The target is 16S rRNA (guanine(966)-N(2))-methyltransferase RsmD from Nitrospinota.

Target sequence: MRIIAGSARGRKLAALGDRDIRPTLDRVKESFFNQVGPYLDGLNFLDLFAGSGSMGLEALSRGAERVVFVEQNSEARRLILDNLKRCGFVNEDAEGSGNRWRLVAGDALSVLDILSKGPDRFDLLYVDPPFSKGLYGPCLTKIAHSGILNEGAFVVTESHRKEELLGNYDTLSLFKERRLGDTRLSFFSLSS

Starting minibinder: RRRDRREFRRDRRELLLARIKLRLIFLDDRDGDDEDRIIPIPPDRIRRLIERFRFLERYFRRLQ

Folding the sequences together gives this model.
């Protein structure tokens, strides 16, 4: 796996075991960022189930002003830190206010509560929970209520095509789906 | 002056997000078997999005 475009283009990302090896990762990442476009300058990105950090690292490389990685697994968090170093993404301030990235340990639902009480706000949110855990509904509903979305923000889910997602989760409304073989990307925005 | 910089960054962010949304709505995939489905959007919402995008785009062009 590697960074596709931007300041860290071509950098190889570390991955361990089969949990980071899904054949769809490179194709899905390429498709998502082709849909969104090559430049994310000034935008804030949330990688809610970060894994090795591939999506959030790509967003940083494409100019995202700030990326928050959320990951419950300590080995995966170690990978994210290693990959941040490989890409040259260095935080300058221990308090984090001007930093390009933040890594938050914990499960997504608990961390969403923490983020809702903090200062971080997001323009693009990527939601790729582990399969068959029933997490899409709870996460999307909590995101809708959380107050962490900037005006005009998009929430994007990656799911198996057979996963049943609703057209709405409170104020989050589906406006686009893209099917990539057995994978579906679903794009939500706040209804108004 | 600090308020102006915050408004400038907010407007720049809004321009990019509007561009992304218009791209997502109107992008036609030409690379094979992949499929897009757009949920119908009321025409007045699309018109307002396009108008806001054009306004911001002209504003930022003048600054360059």
């Amino acid at each position: 796996m590697r960074i596709i475009a931007g300041s860290a283009r071509g950098r190889k990302l570390a991955a361990l075991g089969d949990r980071d090896i899904r054949p769809t990762l490179d194709r899905v990442k390429e498709s998502f960022f082709n849909q969104v476009g090559p430049y994310l300058d000034g935008l804030n990105f949330l990688d809610l189930f970060a894994g090795s950090g591939s999506m959030g690292l790509e967003a940083l490389s494409r100019g995202a002003e700030r990326v928050v990685f959320v990951e419950q697994n300590s080995e995966a968090r170690r990978l994210i830190l290693d990959n941040l170093k490989r890409c040259g993404f260095v935080n300058e301030d221990a308090e984090g206010s001007g930093n390009r990235w933040r890594l938050v340990a914990g499960d997504a639902l608990s961390v969403l509560d923490i983020l809702s009480k903090g200062p971080d706000r997001f323009d693009l949110l990527y939601v790729d929970p582990p399969f068959s855990k029933g997490l899409y509904g709870p996460c999307l509903t909590k995101i809708a209520h959380s107050g962490i979305l900037n005006e005009g923000a998009f929430v994007v889910t990656e799911s198996h095509r057979k996963e049943e997602l609703l057209g709405n989760y409170d104020t989050l409304s589906l406006f686009k789906e893209r099917r990539l073989g057995d994978t579906r990307l679903s794009f939500f925005s706040l209804s108004s | 002056r600090r308020r102006d910089r915050r408004e400038f960054r907010r407007d720049r962010r809004e321009l990019l997000l509007a561009r992304i949304k218009l791209r997502l709505i109107f992008l036609d995939d030409r690379d094979g078997d992949d499929e897009d489905r757009i949920i119908p959007i009321p025409p007045d919402r699309i018109r307002r999005l396009i108008e806001r995008f054009r306004f911001l785009e002209r504003y930022f062009r003048r600054l360059q």

Every structure and outcome here reflects a prediction of the interface, not a lab measurement.

For the mutant carrying Glu35→Gln, predicted binding was on par with the starting design, which remained the lead. In the binder's strand, Glu35 had formed a backbone hydrogen bond and a salt bridge with the target's Arg179. Neutral glutamine kept only the backbone bond, so the charge seemed dispensable in this setting.

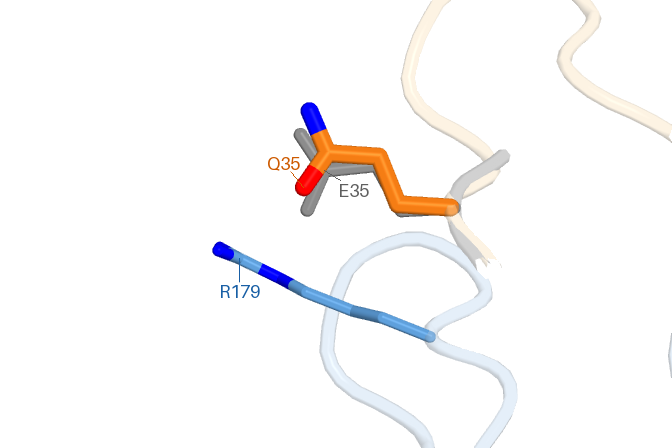
Glu35→Gln beside target Arg179, with the old side chain gray, the new one orange and the target's residues blue. These views use one predicted model apiece and draw its polar contacts as dashes; the text goes by what most predictions agree on, which may be fewer bonds.

Leu27→Met left predicted affinity as it was and was not kept. This binder loop residue had only grazed the target's Asn34, Gln35 and Lys176, and methionine, similarly large and nonpolar, still brushed Lys176.

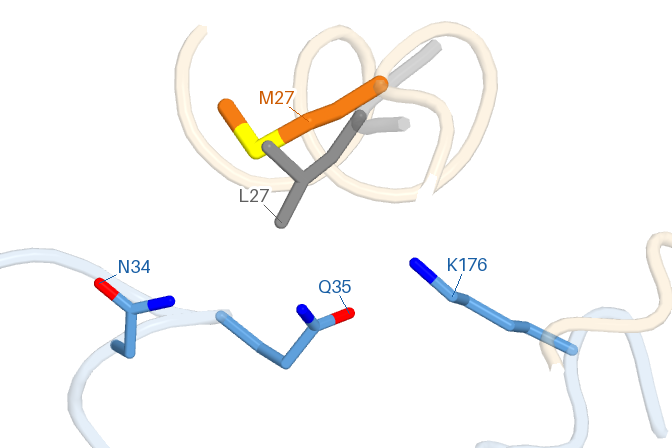
Leu27→Met with target Asn34, Gln35 and Lys176.

Next came Leu16→Asn, which enhanced predicted binding and became the current lead. On the binder's first helix, leucine had rested against the target's Leu40 and Leu43. Asparagine stayed against Leu43 and traded the Leu40 contact for a hydrogen bond to the backbone of target Asp41. That loop offers polar backbone atoms that a leucine side chain cannot bond with, which may explain the gain.

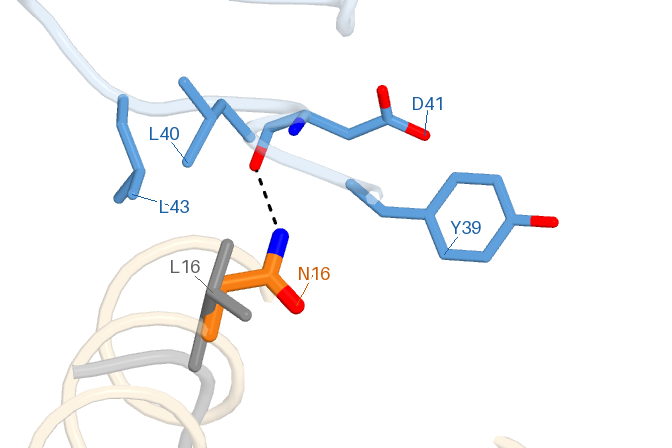
Leu16→Asn with target Tyr39, Leu40, Asp41 and Leu43.

As a result of Ile39→Val, predicted affinity fell sharply, and isoleucine stayed. Just past the binder's strand, both residues lay against the target's Leu174 and Phe175 and paired with the Phe175 backbone. The contacts do not explain the drop, though valine is a carbon shorter and may fill this nonpolar spot less well.

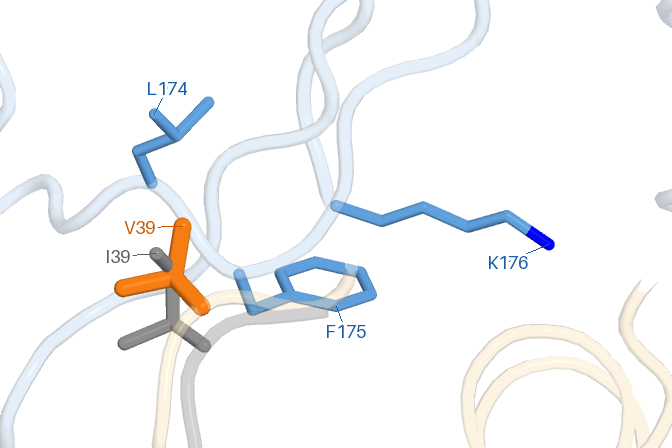
Ile39→Val with target Leu174, Phe175 and Lys176.

With Pro40→Asn, the binder's computed affinity was preserved, and the lead did not change. Neither residue at this loop position made lasting contact with the target. Small shifts elsewhere, including a new hydrogen bond from binder Lys21 to the backbone of target Gly152, brought no net benefit.

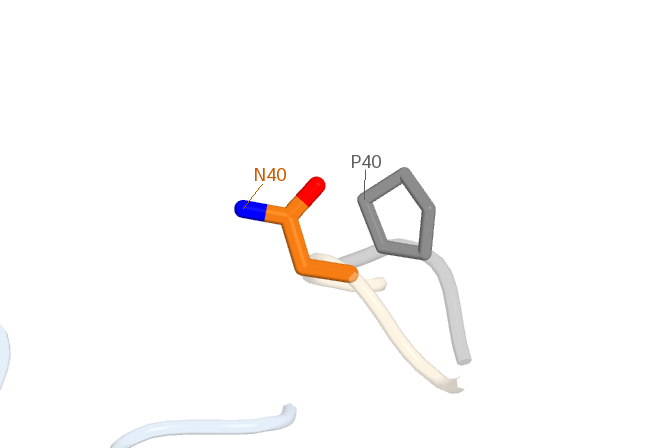
Pro40→Asn, with no target residue close enough to draw.

Predicted binding after Arg9→Lys was about the same, so the mutation was set aside. Arginine, on the binder's first helix, had no regular partner, whereas lysine formed a salt bridge with the target's Glu65. An ion pair at the edge of an interface competes with water, which may be why it added so little.

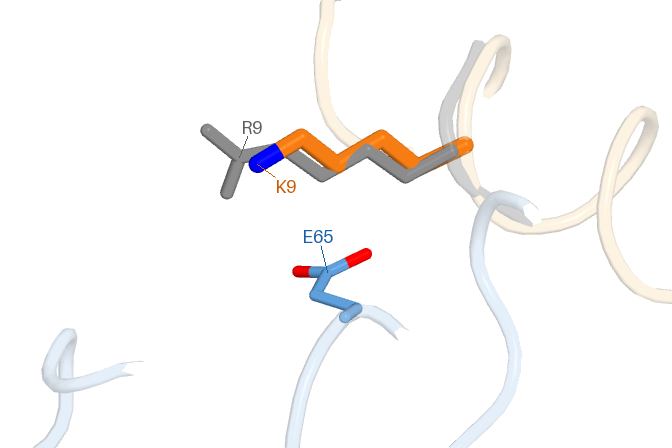
Arg9→Lys with target Glu65.

For the Leu27→Ser mutant, the modelled association was less favorable than for the current lead, which kept its leucine. Serine skimmed the target's Lys176 just as leucine had, so direct contacts do not account for the loss. Since methionine was tolerated, a large nonpolar side chain may help support the binder's own loop.

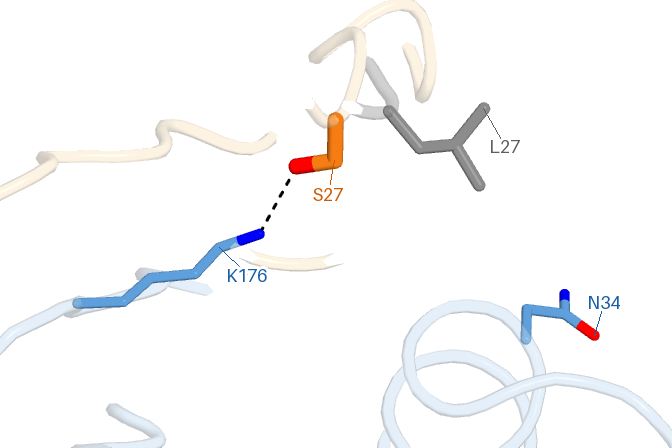
Leu27→Ser with target Asn34 and Lys176.

Glu35→Ala weakened predicted affinity and was dropped. In the current lead, Glu35 held the target's Arg179 only through the backbone, and with alanine that bond disappeared. The binder's neighboring Asp34 also let go of target Arg27 and Leu180. Although other loop contacts formed, this end of the strand seems to have loosened.

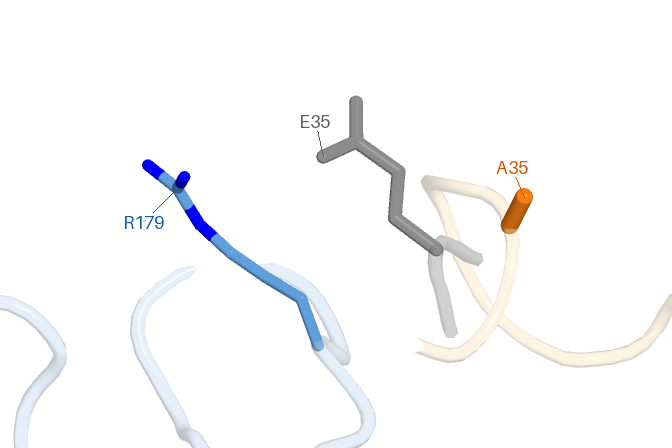
Glu35→Ala with target Arg179.

The next mutant, Arg23→Met, greatly diminished predicted binding and was not carried forward. From the binder's first helix, arginine had hydrogen-bonded to the backbone of the target's Asn34 and Gln35 and leaned on Gly37. Methionine kept none of this. Carbonyl oxygens at the end of a target helix suit a positively charged hydrogen-bond donor, and methionine is neither charged nor a donor.

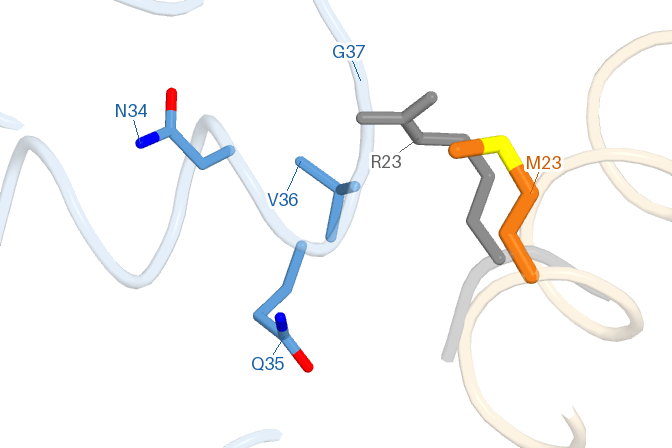
Arg23→Met with target Asn34, Gln35, Val36 and Gly37.

Following Glu35→Ile, computed affinity decreased steeply, and the lead stood. Isoleucine retained the backbone bond to the target's Arg179, so that bond alone was not enough. Binder Asp29 lost its salt bridge to target Arg178 while binder Asp34 gained one. A branched, nonpolar side chain may sit poorly in this charged region, but the contacts give no clear cause.

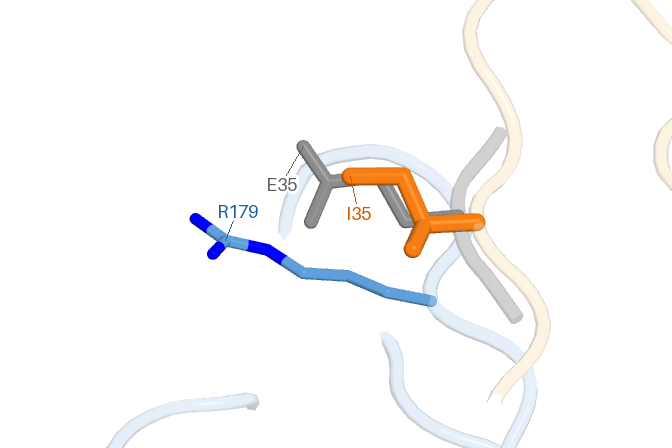
Glu35→Ile with target Arg179.

Where Leu17→His was made, predicted affinity climbed, and this mutant, which also carried Asn16, became the current lead. Leucine, on the binder's first helix, had touched the target's Leu43, Asp123, Gly152 and Phe154. Histidine gave up Leu43, kept the others, and added hydrogen bonds to Asp123 and the backbone of Glu151 and Gly152. Its ring can both cover a surface and satisfy polar groups, which probably suits this mixed pocket. Binder Arg19 and Arg23 also gained hydrogen bonds to the backbone of target Gly37.

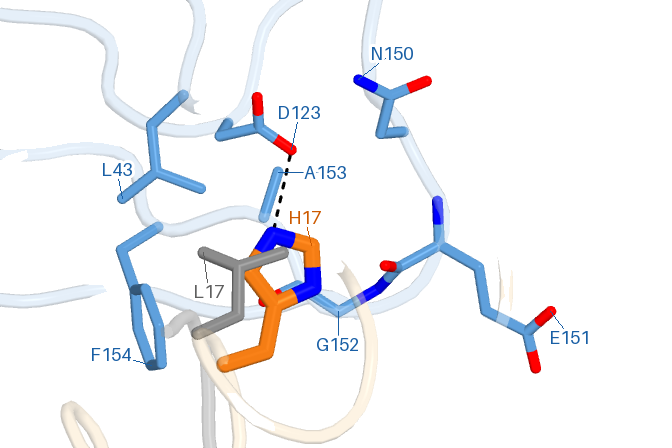
Leu17→His with target Leu43, Asp123, Asn150, Glu151, Gly152, Ala153 and Phe154.

Binding after Glu35→Gln, now tried on the His17 lead, was predicted to be weaker, so glutamate remained. This time glutamine lost the backbone bond to the target's Arg179. A mutation tolerated in the starting design was therefore not safe in a later one, even though the intervening changes lay in a different part of the binder.

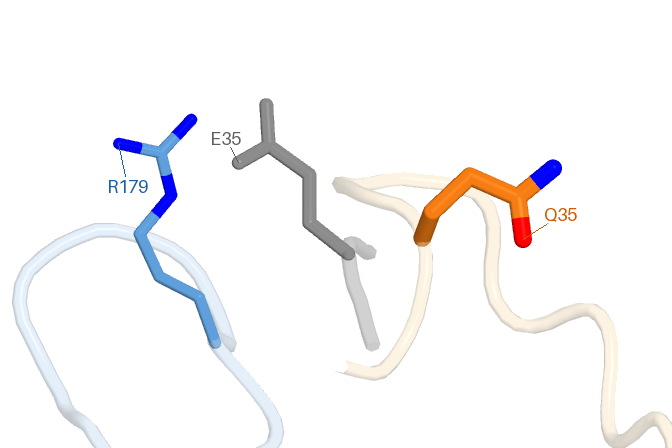
Glu35→Gln with target Arg179.

The Asn16→Lys mutant was predicted to associate about as well as the current lead and did not replace it. By now, the binder's Asn16 showed only its contact with target Leu43. Lysine kept that and restored the bond to the backbone of target Asp41, while binder Arg19 lost its bond to target Gly37. Either polar side chain appeared to serve here.

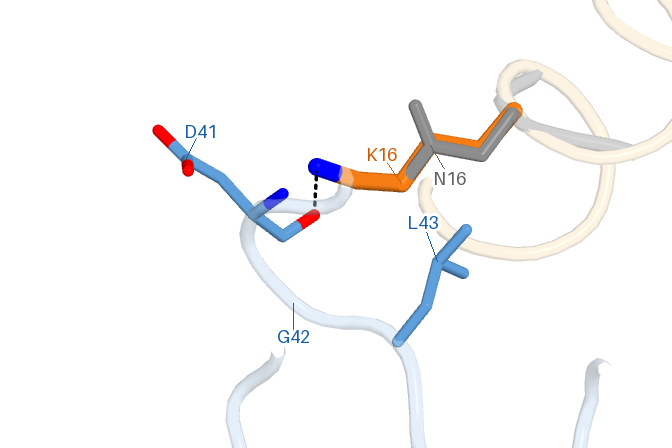
Asn16→Lys with target Asp41, Gly42 and Leu43.

Arg23→Lys weakened predicted affinity substantially and was discarded. The binder's arginine had been bonding to the backbone of the target's Asn34, Gln35 and Gly37. Lysine still reached Asn34 and Gly37 but merely touched Gln35. Taken with the methionine result, this suggests that the site needs more than length or charge, probably arginine's broad guanidinium group, which can span several carbonyls.

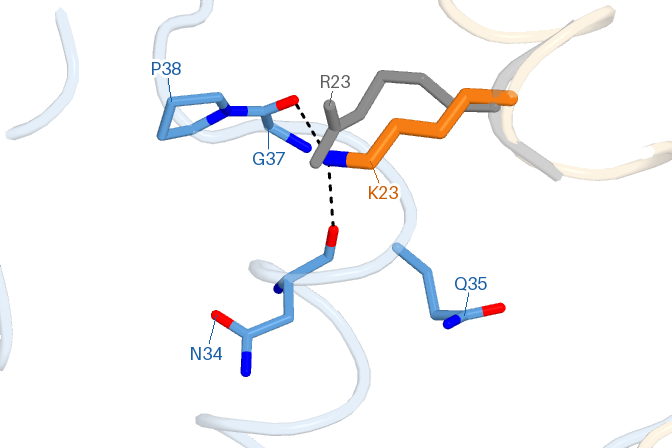
Arg23→Lys with target Asn34, Gln35, Gly37 and Pro38.

Arg9→Lys was then examined on the His17 lead, and modelled binding was again essentially unaffected. As before, lysine formed a salt bridge with the target's Glu65 where arginine had no partner, and it was not adopted.

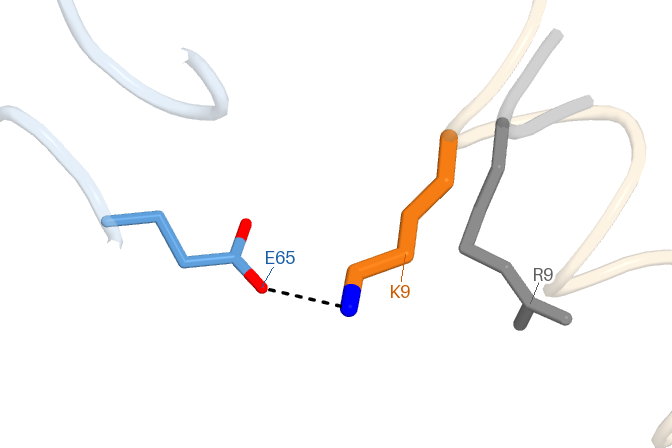
Arg9→Lys with target Glu65.

As a result of Arg45→Phe, predicted affinity dropped markedly, and arginine stayed. On the binder's second helix, Arg45 had reached the backbone of target Ser192 in the starting design, but neither it nor phenylalanine held a contact in this comparison. The contacts leave the loss unexplained, although a bulky aromatic ring might disturb the binder's own fold.

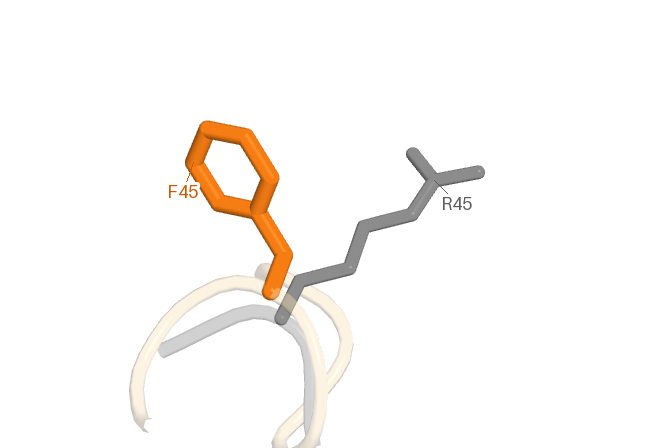
Arg45→Phe, with no target residue close enough to draw.

With Lys21→Gln, expected affinity slid a long way, and the mutant was not kept. From the binder's first helix, lysine had lain against the target's Phe154 and Phe175 and hydrogen-bonded to Ser189. The mutant could not be placed reliably on the target, so its contacts are unknown. Shorter, uncharged glutamine may be unable both to cover those rings and to reach the serine.

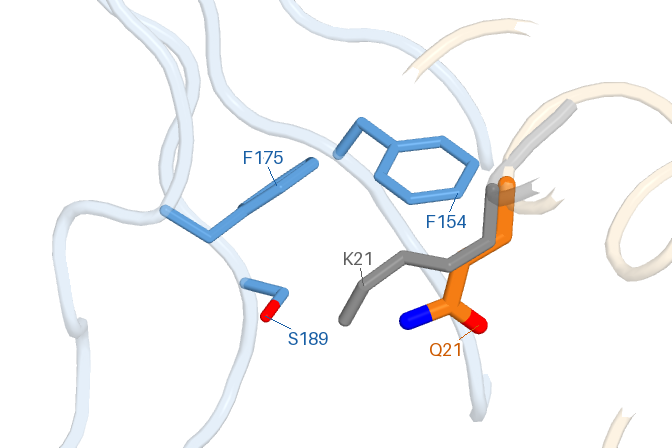
Lys21→Gln with target Phe154, Phe175 and Ser189.

The best design overall carried Leu16→Asn + Leu17→His. It was predicted to bind far better than the starting design, with a confidently modelled interface.

Final sequence: RRRDRREFRRDRRELNHARIKLRLIFLDDRDGDDEDRIIPIPPDRIRRLIERFRFLERYFRRLQ

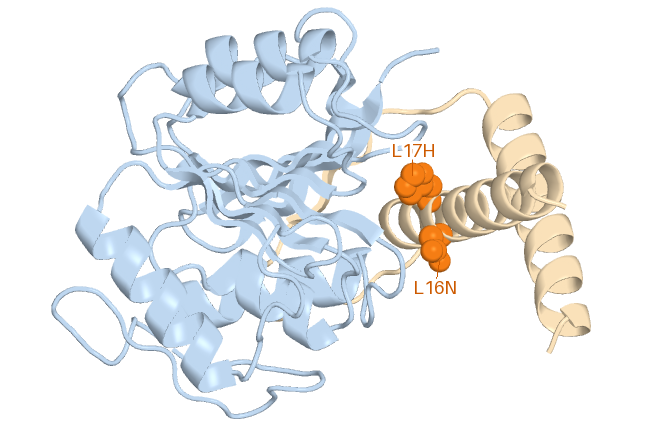
The final complex, with the target pale blue, the binder pale orange and the side chains that differ from the start as orange spheres.

The predictions favor a binder that lays a helix across the target's Phe154 and pairs a strand with its Phe175–Arg179 stretch. On that helix, they favor asparagine or lysine at 16, histidine at 17 for the pocket around target Asp123, Lys21 against the target's aromatic rings, and Arg23 for the backbone of target Asn34, Gln35 and Gly37. The binder's Ile20 and Leu24 supply nonpolar contact and its Arg13 pairs with target Asp123, though none of these was varied.

Around the strand, the predictions favor Glu35 beside target Arg179 and Ile39 against target Phe175. The binder's Asp29, Asp34 and Asp36, also untested, complement the target's Arg27, Lys176 and Arg178. The changes to avoid are lysine or methionine at 23, glutamine at 21, valine at 39, and alanine, isoleucine or, in the improved design, glutamine at 35. Little direct contact did not guarantee freedom to mutate: positions 9 and 40 tolerated the changes tried, but serine at 27 and phenylalanine at 45 both reduced predicted binding.